The target is a leucine-rich repeat domain-containing protein from Lachnospiraceae.

Target sequence: MSDQLNEIGDRAFFGCGSLDLLIIPDSVTKIGQDAFTGTNKQFIIQCSFGSYAEEYARKNKIKYQLV

Starting nanobody, numbered sequentially along the chain: QVQLQESGGGLVQAGGSLRLSCAASGNIRIIRTYGWYRQAPGKERELVASINDDGDTNYADSVKGRFTISRDNAKNTVYLQMNSLKPEDTAVYYCAASRVYFYPITEDDRGLFPYWGQGTQVTVSS

This is the structural model for those sequences.
Amino acid sequence: MSDQLNEIGDRAFFGCGSLDLLIIPDSVTKIGQDAFTGTNKQFIIQCSFGSYAEEYARKNKIKYQLV
Amino acid sequence: QVQLQESGGGLVQAGGSLRLSCAASGNIRIIRTYGWYRQAPGKERELVASINDDGDTNYADSVKGRFTISRDNAKNTVYLQMNSLKPEDTAVYYCAASRVYFYPITEDDRGLFPYWGQGTQVTVSS
């Protein structure tokens, strides 16, 4: 079954030092605690203008790029 | 598209001050970081200062305490106040903009700036 991603769980990418990029679609409206803690310094979220992911990344001081 | 136009460059004596302006126009709602870069003759373009959408700033070590980046959201203009200028500050200064929110920016991030102004010359005489 293929459904749209609607949330990213607590610590989902915790400590993922090899993760350079994640595209977070507009369907995501919840991102858990520490989801991206410990990712590498080049890690970047790609997201849409005005999306939940943008607001989350900005508030959590995570590098992100609007697409 | 995003367009950037620098102004405020010129000739100044060492110890003097200049204020550069960068007027942004076009689809600017997608911009999350502005930066000032400079390129001296024979050198690579280097980061001088940056300011993100939250107002967080970053400065090159060579300009800390002398230069201040700021922005006026109502006028869509970014400024670089340059005090205590030295001859080694002589360069073409470029305004740059990115869709990337940086916290913080590094020299390796120059490639993430797709929008650049044409540059403004700053010449500091001894």

All structures here are computer models, and every effect on binding is predicted from them rather than measured.

Problem: What happens when R32K shortens a positively charged side chain in the nanobody's CDR1?

Solution: The mutant is a poorer predicted binder than the starting design. R32 lies against target F49, Y64 and L66, forms a salt bridge with E54 and hydrogen-bonds to Y64. With lysine, the model cannot place the nanobody reliably. Charge alone seems insufficient, and R32 stays.

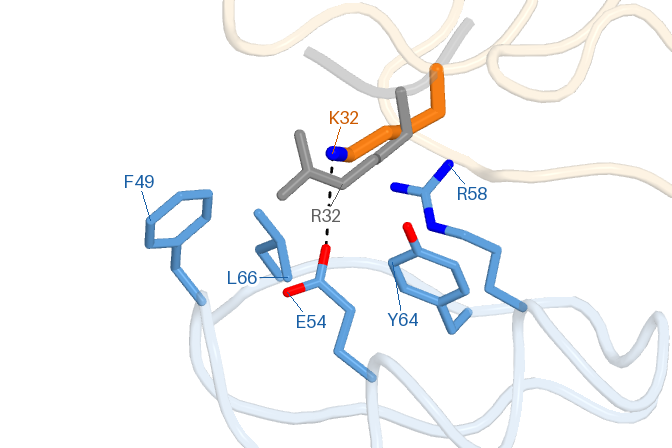
R32K beside target F49, E54, R58, Y64 and L66, with the old side chain gray, the new one orange and target residues blue. Each close-up shows one of several predicted models, with close polar atoms joined by dashes; the text follows the consensus of the predictions, so the two can differ.

Problem: How does V100Y, which puts an aromatic ring into CDR3, compare with the starting design?

Solution: It ranks far worse. V100 nestles against target I44, K63 and Q65, whereas the mutant has no dependable binding position. Tyrosine is probably too large for this space, so valine remains.

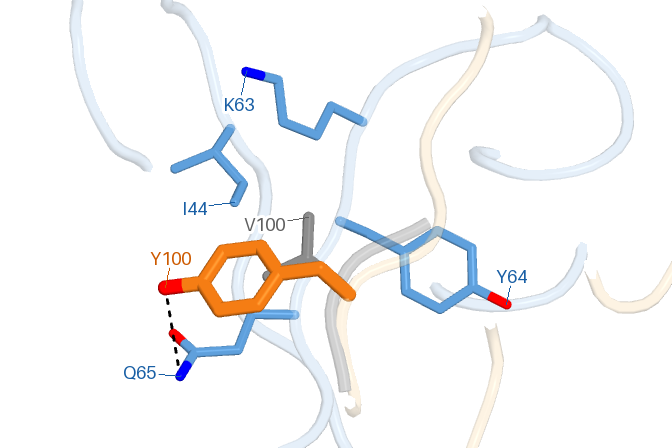
V100Y with target I44, K63, Y64 and Q65.

Problem: Y103P exchanges a CDR3 tyrosine for proline. Which way does predicted affinity move?

Solution: Predicted affinity increases. Y103 touches only K61 of the target, while P103 meets both K61 and K63. Proline's compact ring restricts the backbone and may hold CDR3 in a shape that fits this target loop. The Y103P mutant becomes the best design so far.

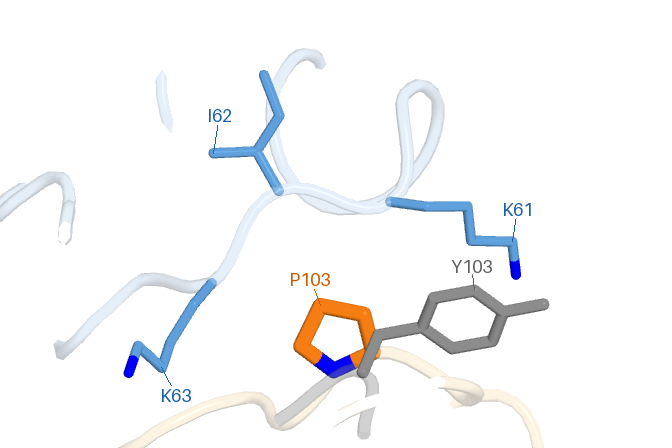
Y103P next to target K61, I62 and K63.

Problem: With P103 in place, what is the effect of R32K?

Solution: The mutant is predicted to bind worse than the best design so far. K32 keeps the salt bridge to target E54 and rests against Y64 and L66, but loses the F49 contact and the hydrogen bond to Y64. Elsewhere, nanobody R29 leaves target F49, and nanobody D53 and D54 lose contacts with target R58. Nanobody R99 gains target Q65, and nanobody L112 gains target I44 and K63, without making up the difference. Arginine's flat guanidinium group probably combines packing and hydrogen bonding in a way lysine cannot, and it is retained.

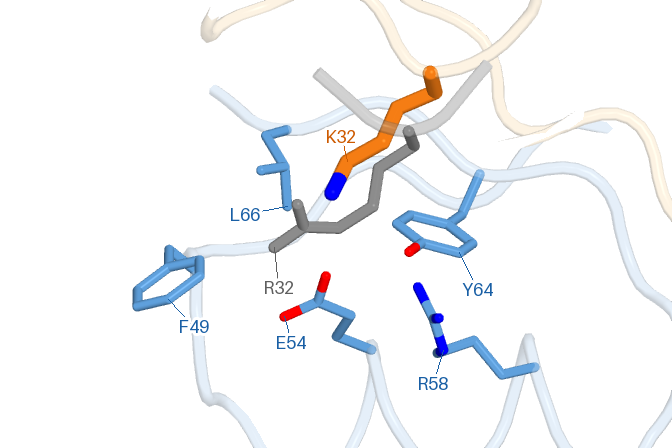
R32K among target F49, E54, R58, Y64 and L66.

Problem: R99G removes a side chain from CDR3. How does this mutant fare?

Solution: By the model, it is much less likely to bind. R99 makes a backbone-to-backbone hydrogen bond with target L66 and also bonds to that backbone through its side chain. G99 only grazes target Y64, Q65 and L66. Glycine could in principle keep the backbone bond, but its flexibility may loosen the pairing with the target strand. The mutation is dropped.

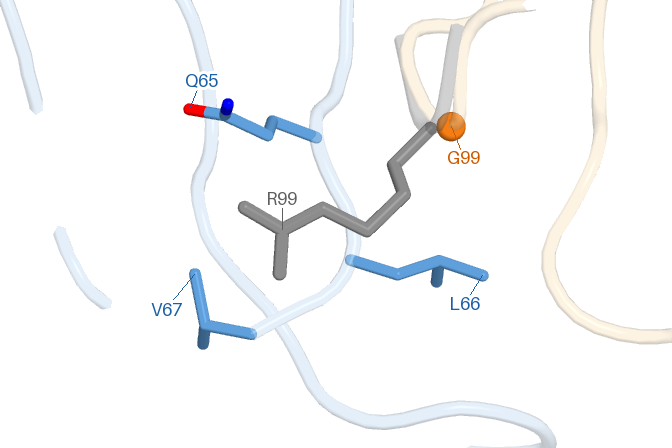
R99G alongside target Q65, L66 and V67.

Problem: What follows from I28T, a smaller and more polar residue in CDR1?

Solution: This mutant ranks better and is carried forward. Neither isoleucine nor threonine holds a lasting contact with the target. The one change at the interface is that nanobody R32 no longer sits close to the like-charged target R58. A small shift of CDR1 might ease that repulsion, though the contacts offer no direct explanation.

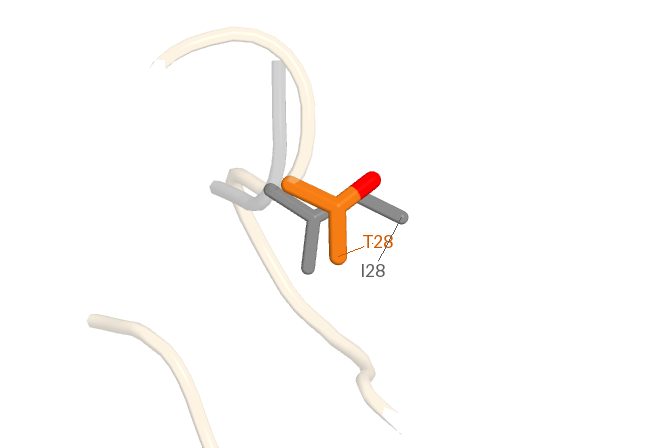
I28T, with no target residue near enough to draw.

Problem: Y101D places a negative charge in CDR3. How does it compare with the best design so far, I28T/Y103P?

Solution: Predicted affinity decreases sharply. Y101 leans on target R58 and Y64, and its backbone hydrogen-bonds to that of Y64. With aspartate, no convincing complex emerges. An acid might seem a good partner for target R58, but the ring's broad surface apparently matters more, so Y101 is kept.

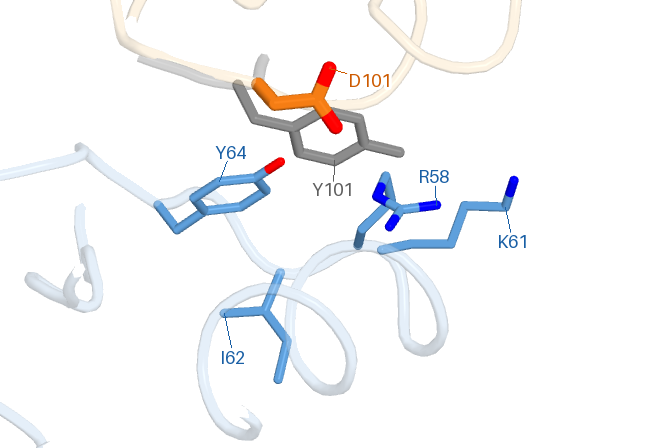
Y101D with target R58, K61, I62 and Y64.

Problem: How does the design respond to P103M, which brings in a long, flexible hydrophobic side chain?

Solution: It becomes a far poorer predicted binder. In the best design so far, P103 fits against target K61, I62 and K63, but methionine reaches only K61. Nanobody D109 gains a salt bridge with target K63, while nanobody R32 again approaches the positive target R58. Like tyrosine, methionine covers less of the target loop, which suggests that proline's shape counts for more than size. P103 stays.

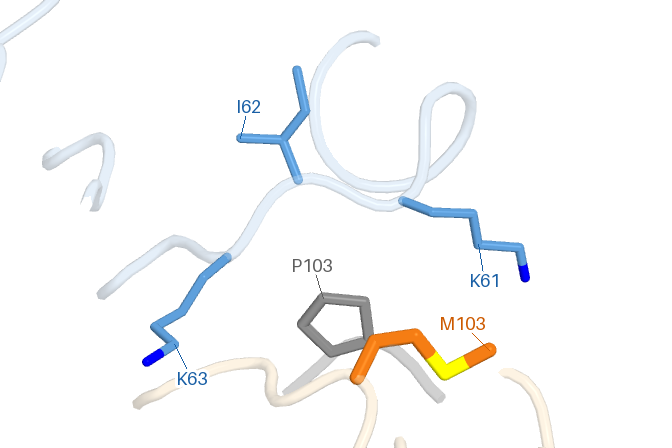
P103M beside target K61, I62 and K63.

Problem: D53I/V100T makes a CDR2 position hydrophobic and a CDR3 position polar. What is the net result?

Solution: The double mutant is predicted to bind better. D53 has no stable target contact, whereas I53 lies against R58 in the target's helix. T100 is about the size of valine and keeps the contact with target K63, giving up I44 but hydrogen-bonding to Q65. Either change could be responsible, and both enter the best design so far.

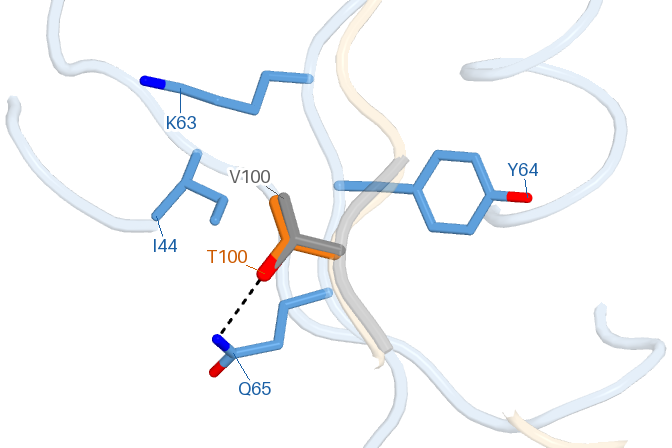
V100T, from D53I/V100T, with target I44, K63, Y64 and Q65.

Problem: What does removing a CDR3 charge with E107Q do?

Solution: Predicted affinity is essentially unchanged. Neither glutamate nor glutamine engages the target consistently, so this charge seems to matter little. The mutation is not adopted.

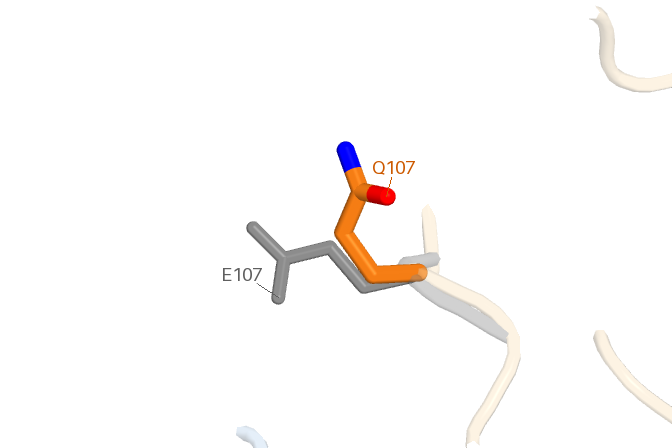
E107Q, with no target residue within drawing range.

Problem: Y101R trades an aromatic ring for a long, basic side chain. Where does it rank?

Solution: It ranks far worse than the best design so far. The model finds no trustworthy arrangement to replace the one in which Y101 contacts target R58 and pairs with Y64. Repulsion from R58 may contribute, but since aspartate also fares badly, loss of the ring is the simpler inference. Tyrosine remains.

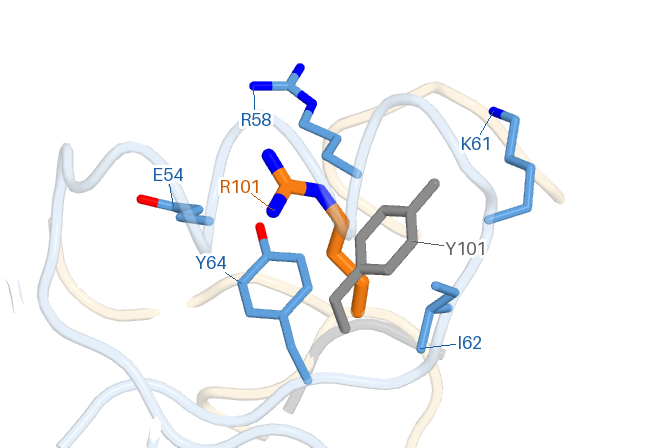
Y101R laid onto the earlier design's pose, with target E54, R58, K61, I62 and Y64.

Problem: D54Y/F102L adds a ring to CDR2 and takes one from CDR3. How does the pair perform?

Solution: The mutant is predicted to bind much worse and is set aside. D54 forms salt bridges with target R58 and K61. Y54 loses both, although it still touches R58 and adds a hydrogen bond to target Y64. L102 meets target K63, as phenylalanine does. Nanobody I53 loses target R58, nanobody Y101 gains target I62, and nanobody E107 pairs with target K41. The lost D54 salt bridges are a plausible cause, but F102L may share the responsibility.

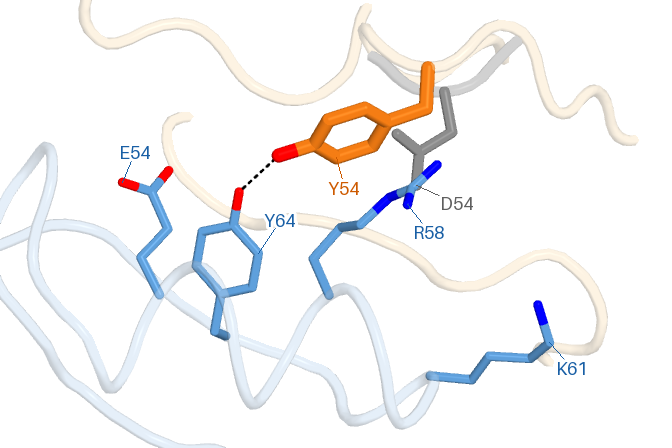
D54Y, from D54Y/F102L, near target E54, R58, K61 and Y64.

Problem: What comes of I53V/F102H, which trims a CDR2 side chain and makes a CDR3 ring more polar?

Solution: The result is a poorer predicted binder, and neither mutation is kept. V53 still lies against target R58 and adds a backbone hydrogen bond to it. H102, however, only brushes target K63. Phenylalanine may cover the lysine's hydrocarbon stem better, though this pair alone cannot separate the two effects.

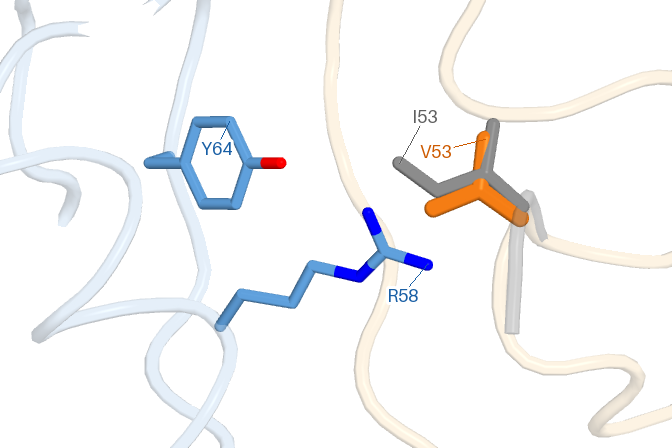
I53V, from I53V/F102H, with target R58 and Y64.

Problem: How does the single CDR2 mutation D54F affect the design?

Solution: Predicted affinity decreases. F54 stays in contact with target R58 but cannot form aspartate's salt bridges to R58 and K61. As in the mutant carrying Y54, nanobody I53 loses target R58 and nanobody Y101 gains target I62. A small acid appears to suit this positive patch better than a bulky ring, so D54 is retained.

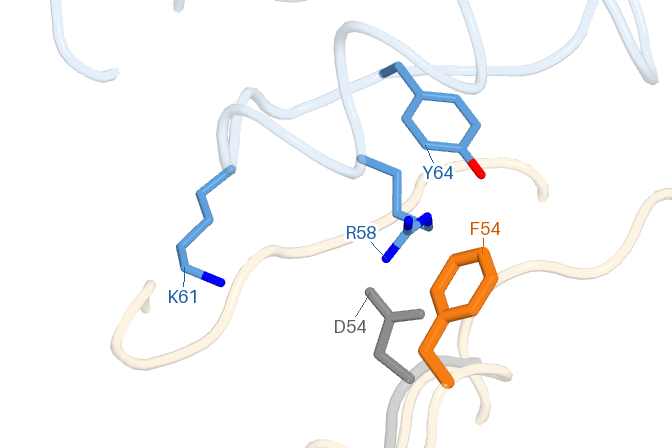
D54F beside target R58, K61 and Y64.

Problem: G55D introduces another acid into CDR2. What is the outcome?

Solution: The mutant ranks about the same as the best design so far. Position 55 makes no persistent target contact as either glycine or aspartate, so the added charge apparently finds no partner. Glycine stays.

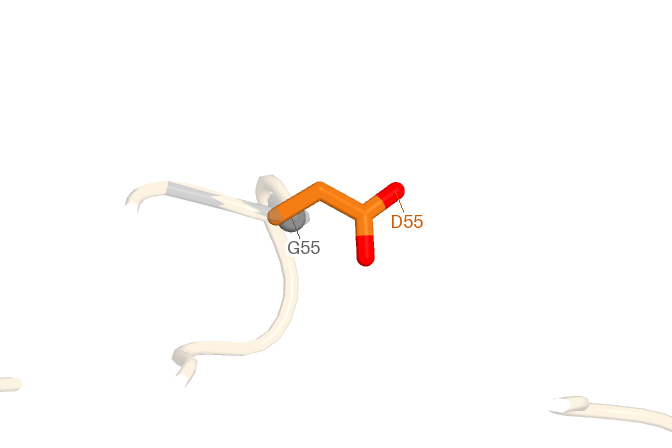
G55D, with no target residue close enough to show.

Problem: R32W/T100S puts tryptophan in CDR1 and removes a methyl group in CDR3. How does it fare?

Solution: The model makes it far less likely to bind and gives it no reliable placement. At stake are R32's contacts with target F49, E54, Y64 and L66, and T100's with target K63 and Q65. Tryptophan cannot form the E54 salt bridge, and serine offers less packing surface than threonine. The R32K results cast suspicion on R32W, but its share is not isolated. Both mutations are discarded.

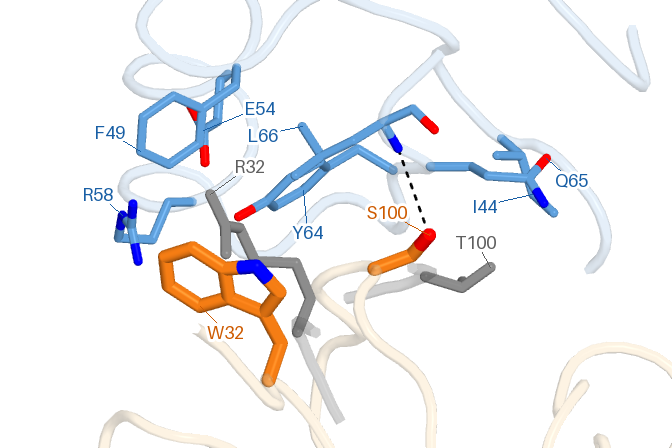
R32W/T100S with target I44, F49, E54, R58, Y64, Q65 and L66.

Problem: What happens when D56E lengthens an acidic side chain in CDR2?

Solution: The mutant is predicted to bind about equally well. D56 hardly reaches target K61, while E56 forms a salt bridge with it. An exposed ion pair may gain little once water is displaced and flexible side chains are fixed in place. The design keeps D56.

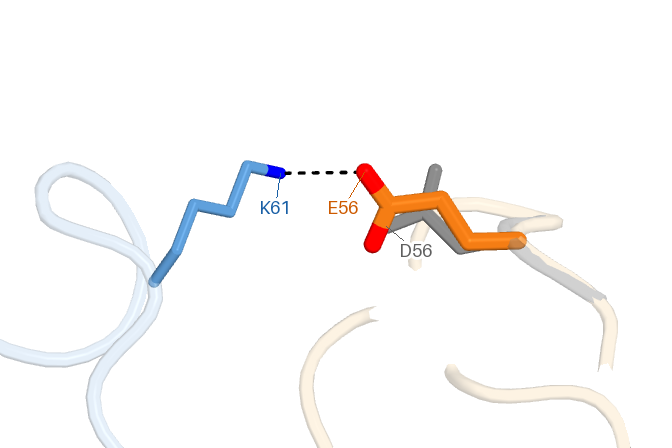
D56E next to target K61.

Problem: I105P adds another proline to CDR3. How does predicted affinity respond?

Solution: It stays roughly level. Unlike position 103, position 105 has no sustained contact with the target before or after the change, and any stiffening of the loop brings no evident benefit. The mutation is left out.

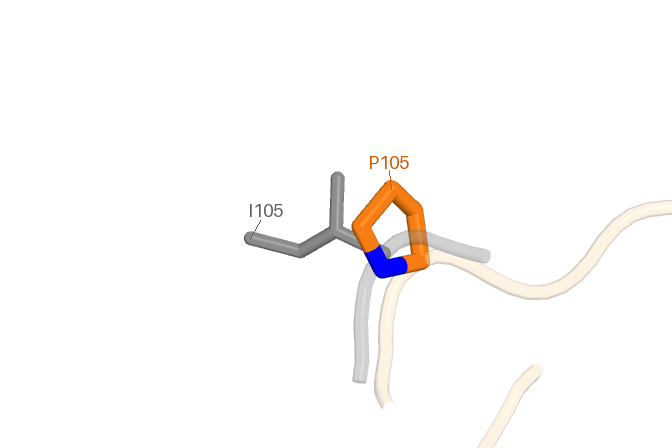
I105P, with no target residue nearby to draw.

Problem: How does the CDR2 combination I53V/D56E compare with the best design so far?

Solution: The two rank about equally, so the design is unchanged. V53 preserves the contact with target R58, E56 forms a salt bridge with target K61, and nanobody Y101 gains contacts with target K61 and I62. Because D56E alone is also neutral, valine seems acceptable at position 53. That points to F102H as the likelier liability in I53V/F102H.

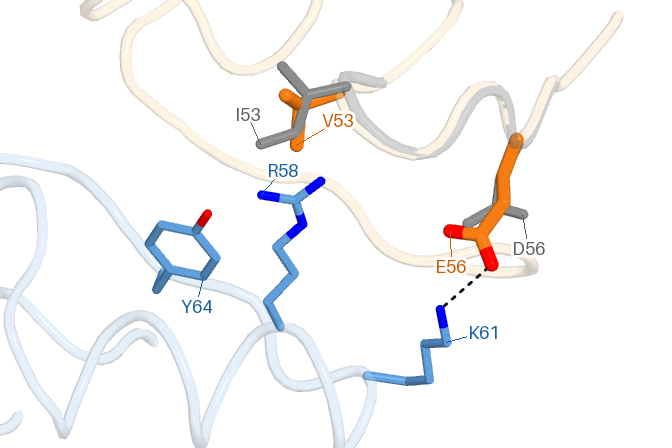
I53V/D56E with target R58, K61 and Y64.

The best design overall carries I28T/D53I/V100T/Y103P. It is a far better predicted binder than the starting nanobody, and its interface is modelled with confidence.

Final sequence: QVQLQESGGGLVQAGGSLRLSCAASGNTRIIRTYGWYRQAPGKERELVASINIDGDTNYADSVKGRFTISRDNAKNTVYLQMNSLKPEDTAVYYCAASRTYFPPITEDDRGLFPYWGQGTQVTVSS

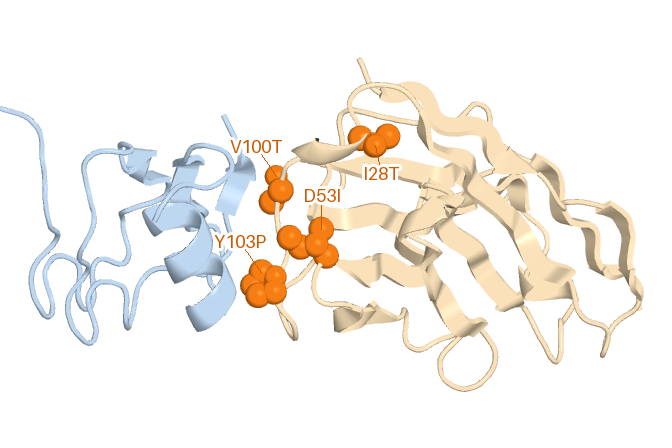
The whole final complex, with the target pale blue, the nanobody pale orange and the side chains changed by I28T/D53I/V100T/Y103P as orange spheres.

The predictions favor a binder whose CDR3 runs along the target strand from Y64 to L66, with backbone hydrogen bonds from nanobody R99 and Y101. Side chains matter here too: arginine is strongly preferred to glycine at 99, and tyrosine to either charge at 101. Position 100 suits a small branched residue, valine or threonine, rather than a large ring. Against the target loop from K61 to K63, the models prefer proline at 103 to tyrosine or methionine, and probably phenylalanine at 102, although that position is only changed alongside others.

Outside CDR3, the predictions favor arginine at nanobody position 32, where it combines a salt bridge to target E54 with a hydrogen bond to Y64 and contacts with F49, Y64 and L66. Even lysine falls short. The target's R58 and K61 are best met by aspartate at nanobody position 54 rather than an aromatic residue, and a branched hydrophobic side chain fits next to it at 53. Threonine at 28 helps, apparently indirectly. The changes tried at the peripheral nanobody positions 55, 56, 105 and 107 leave predicted binding about where it was, even when they add a salt bridge.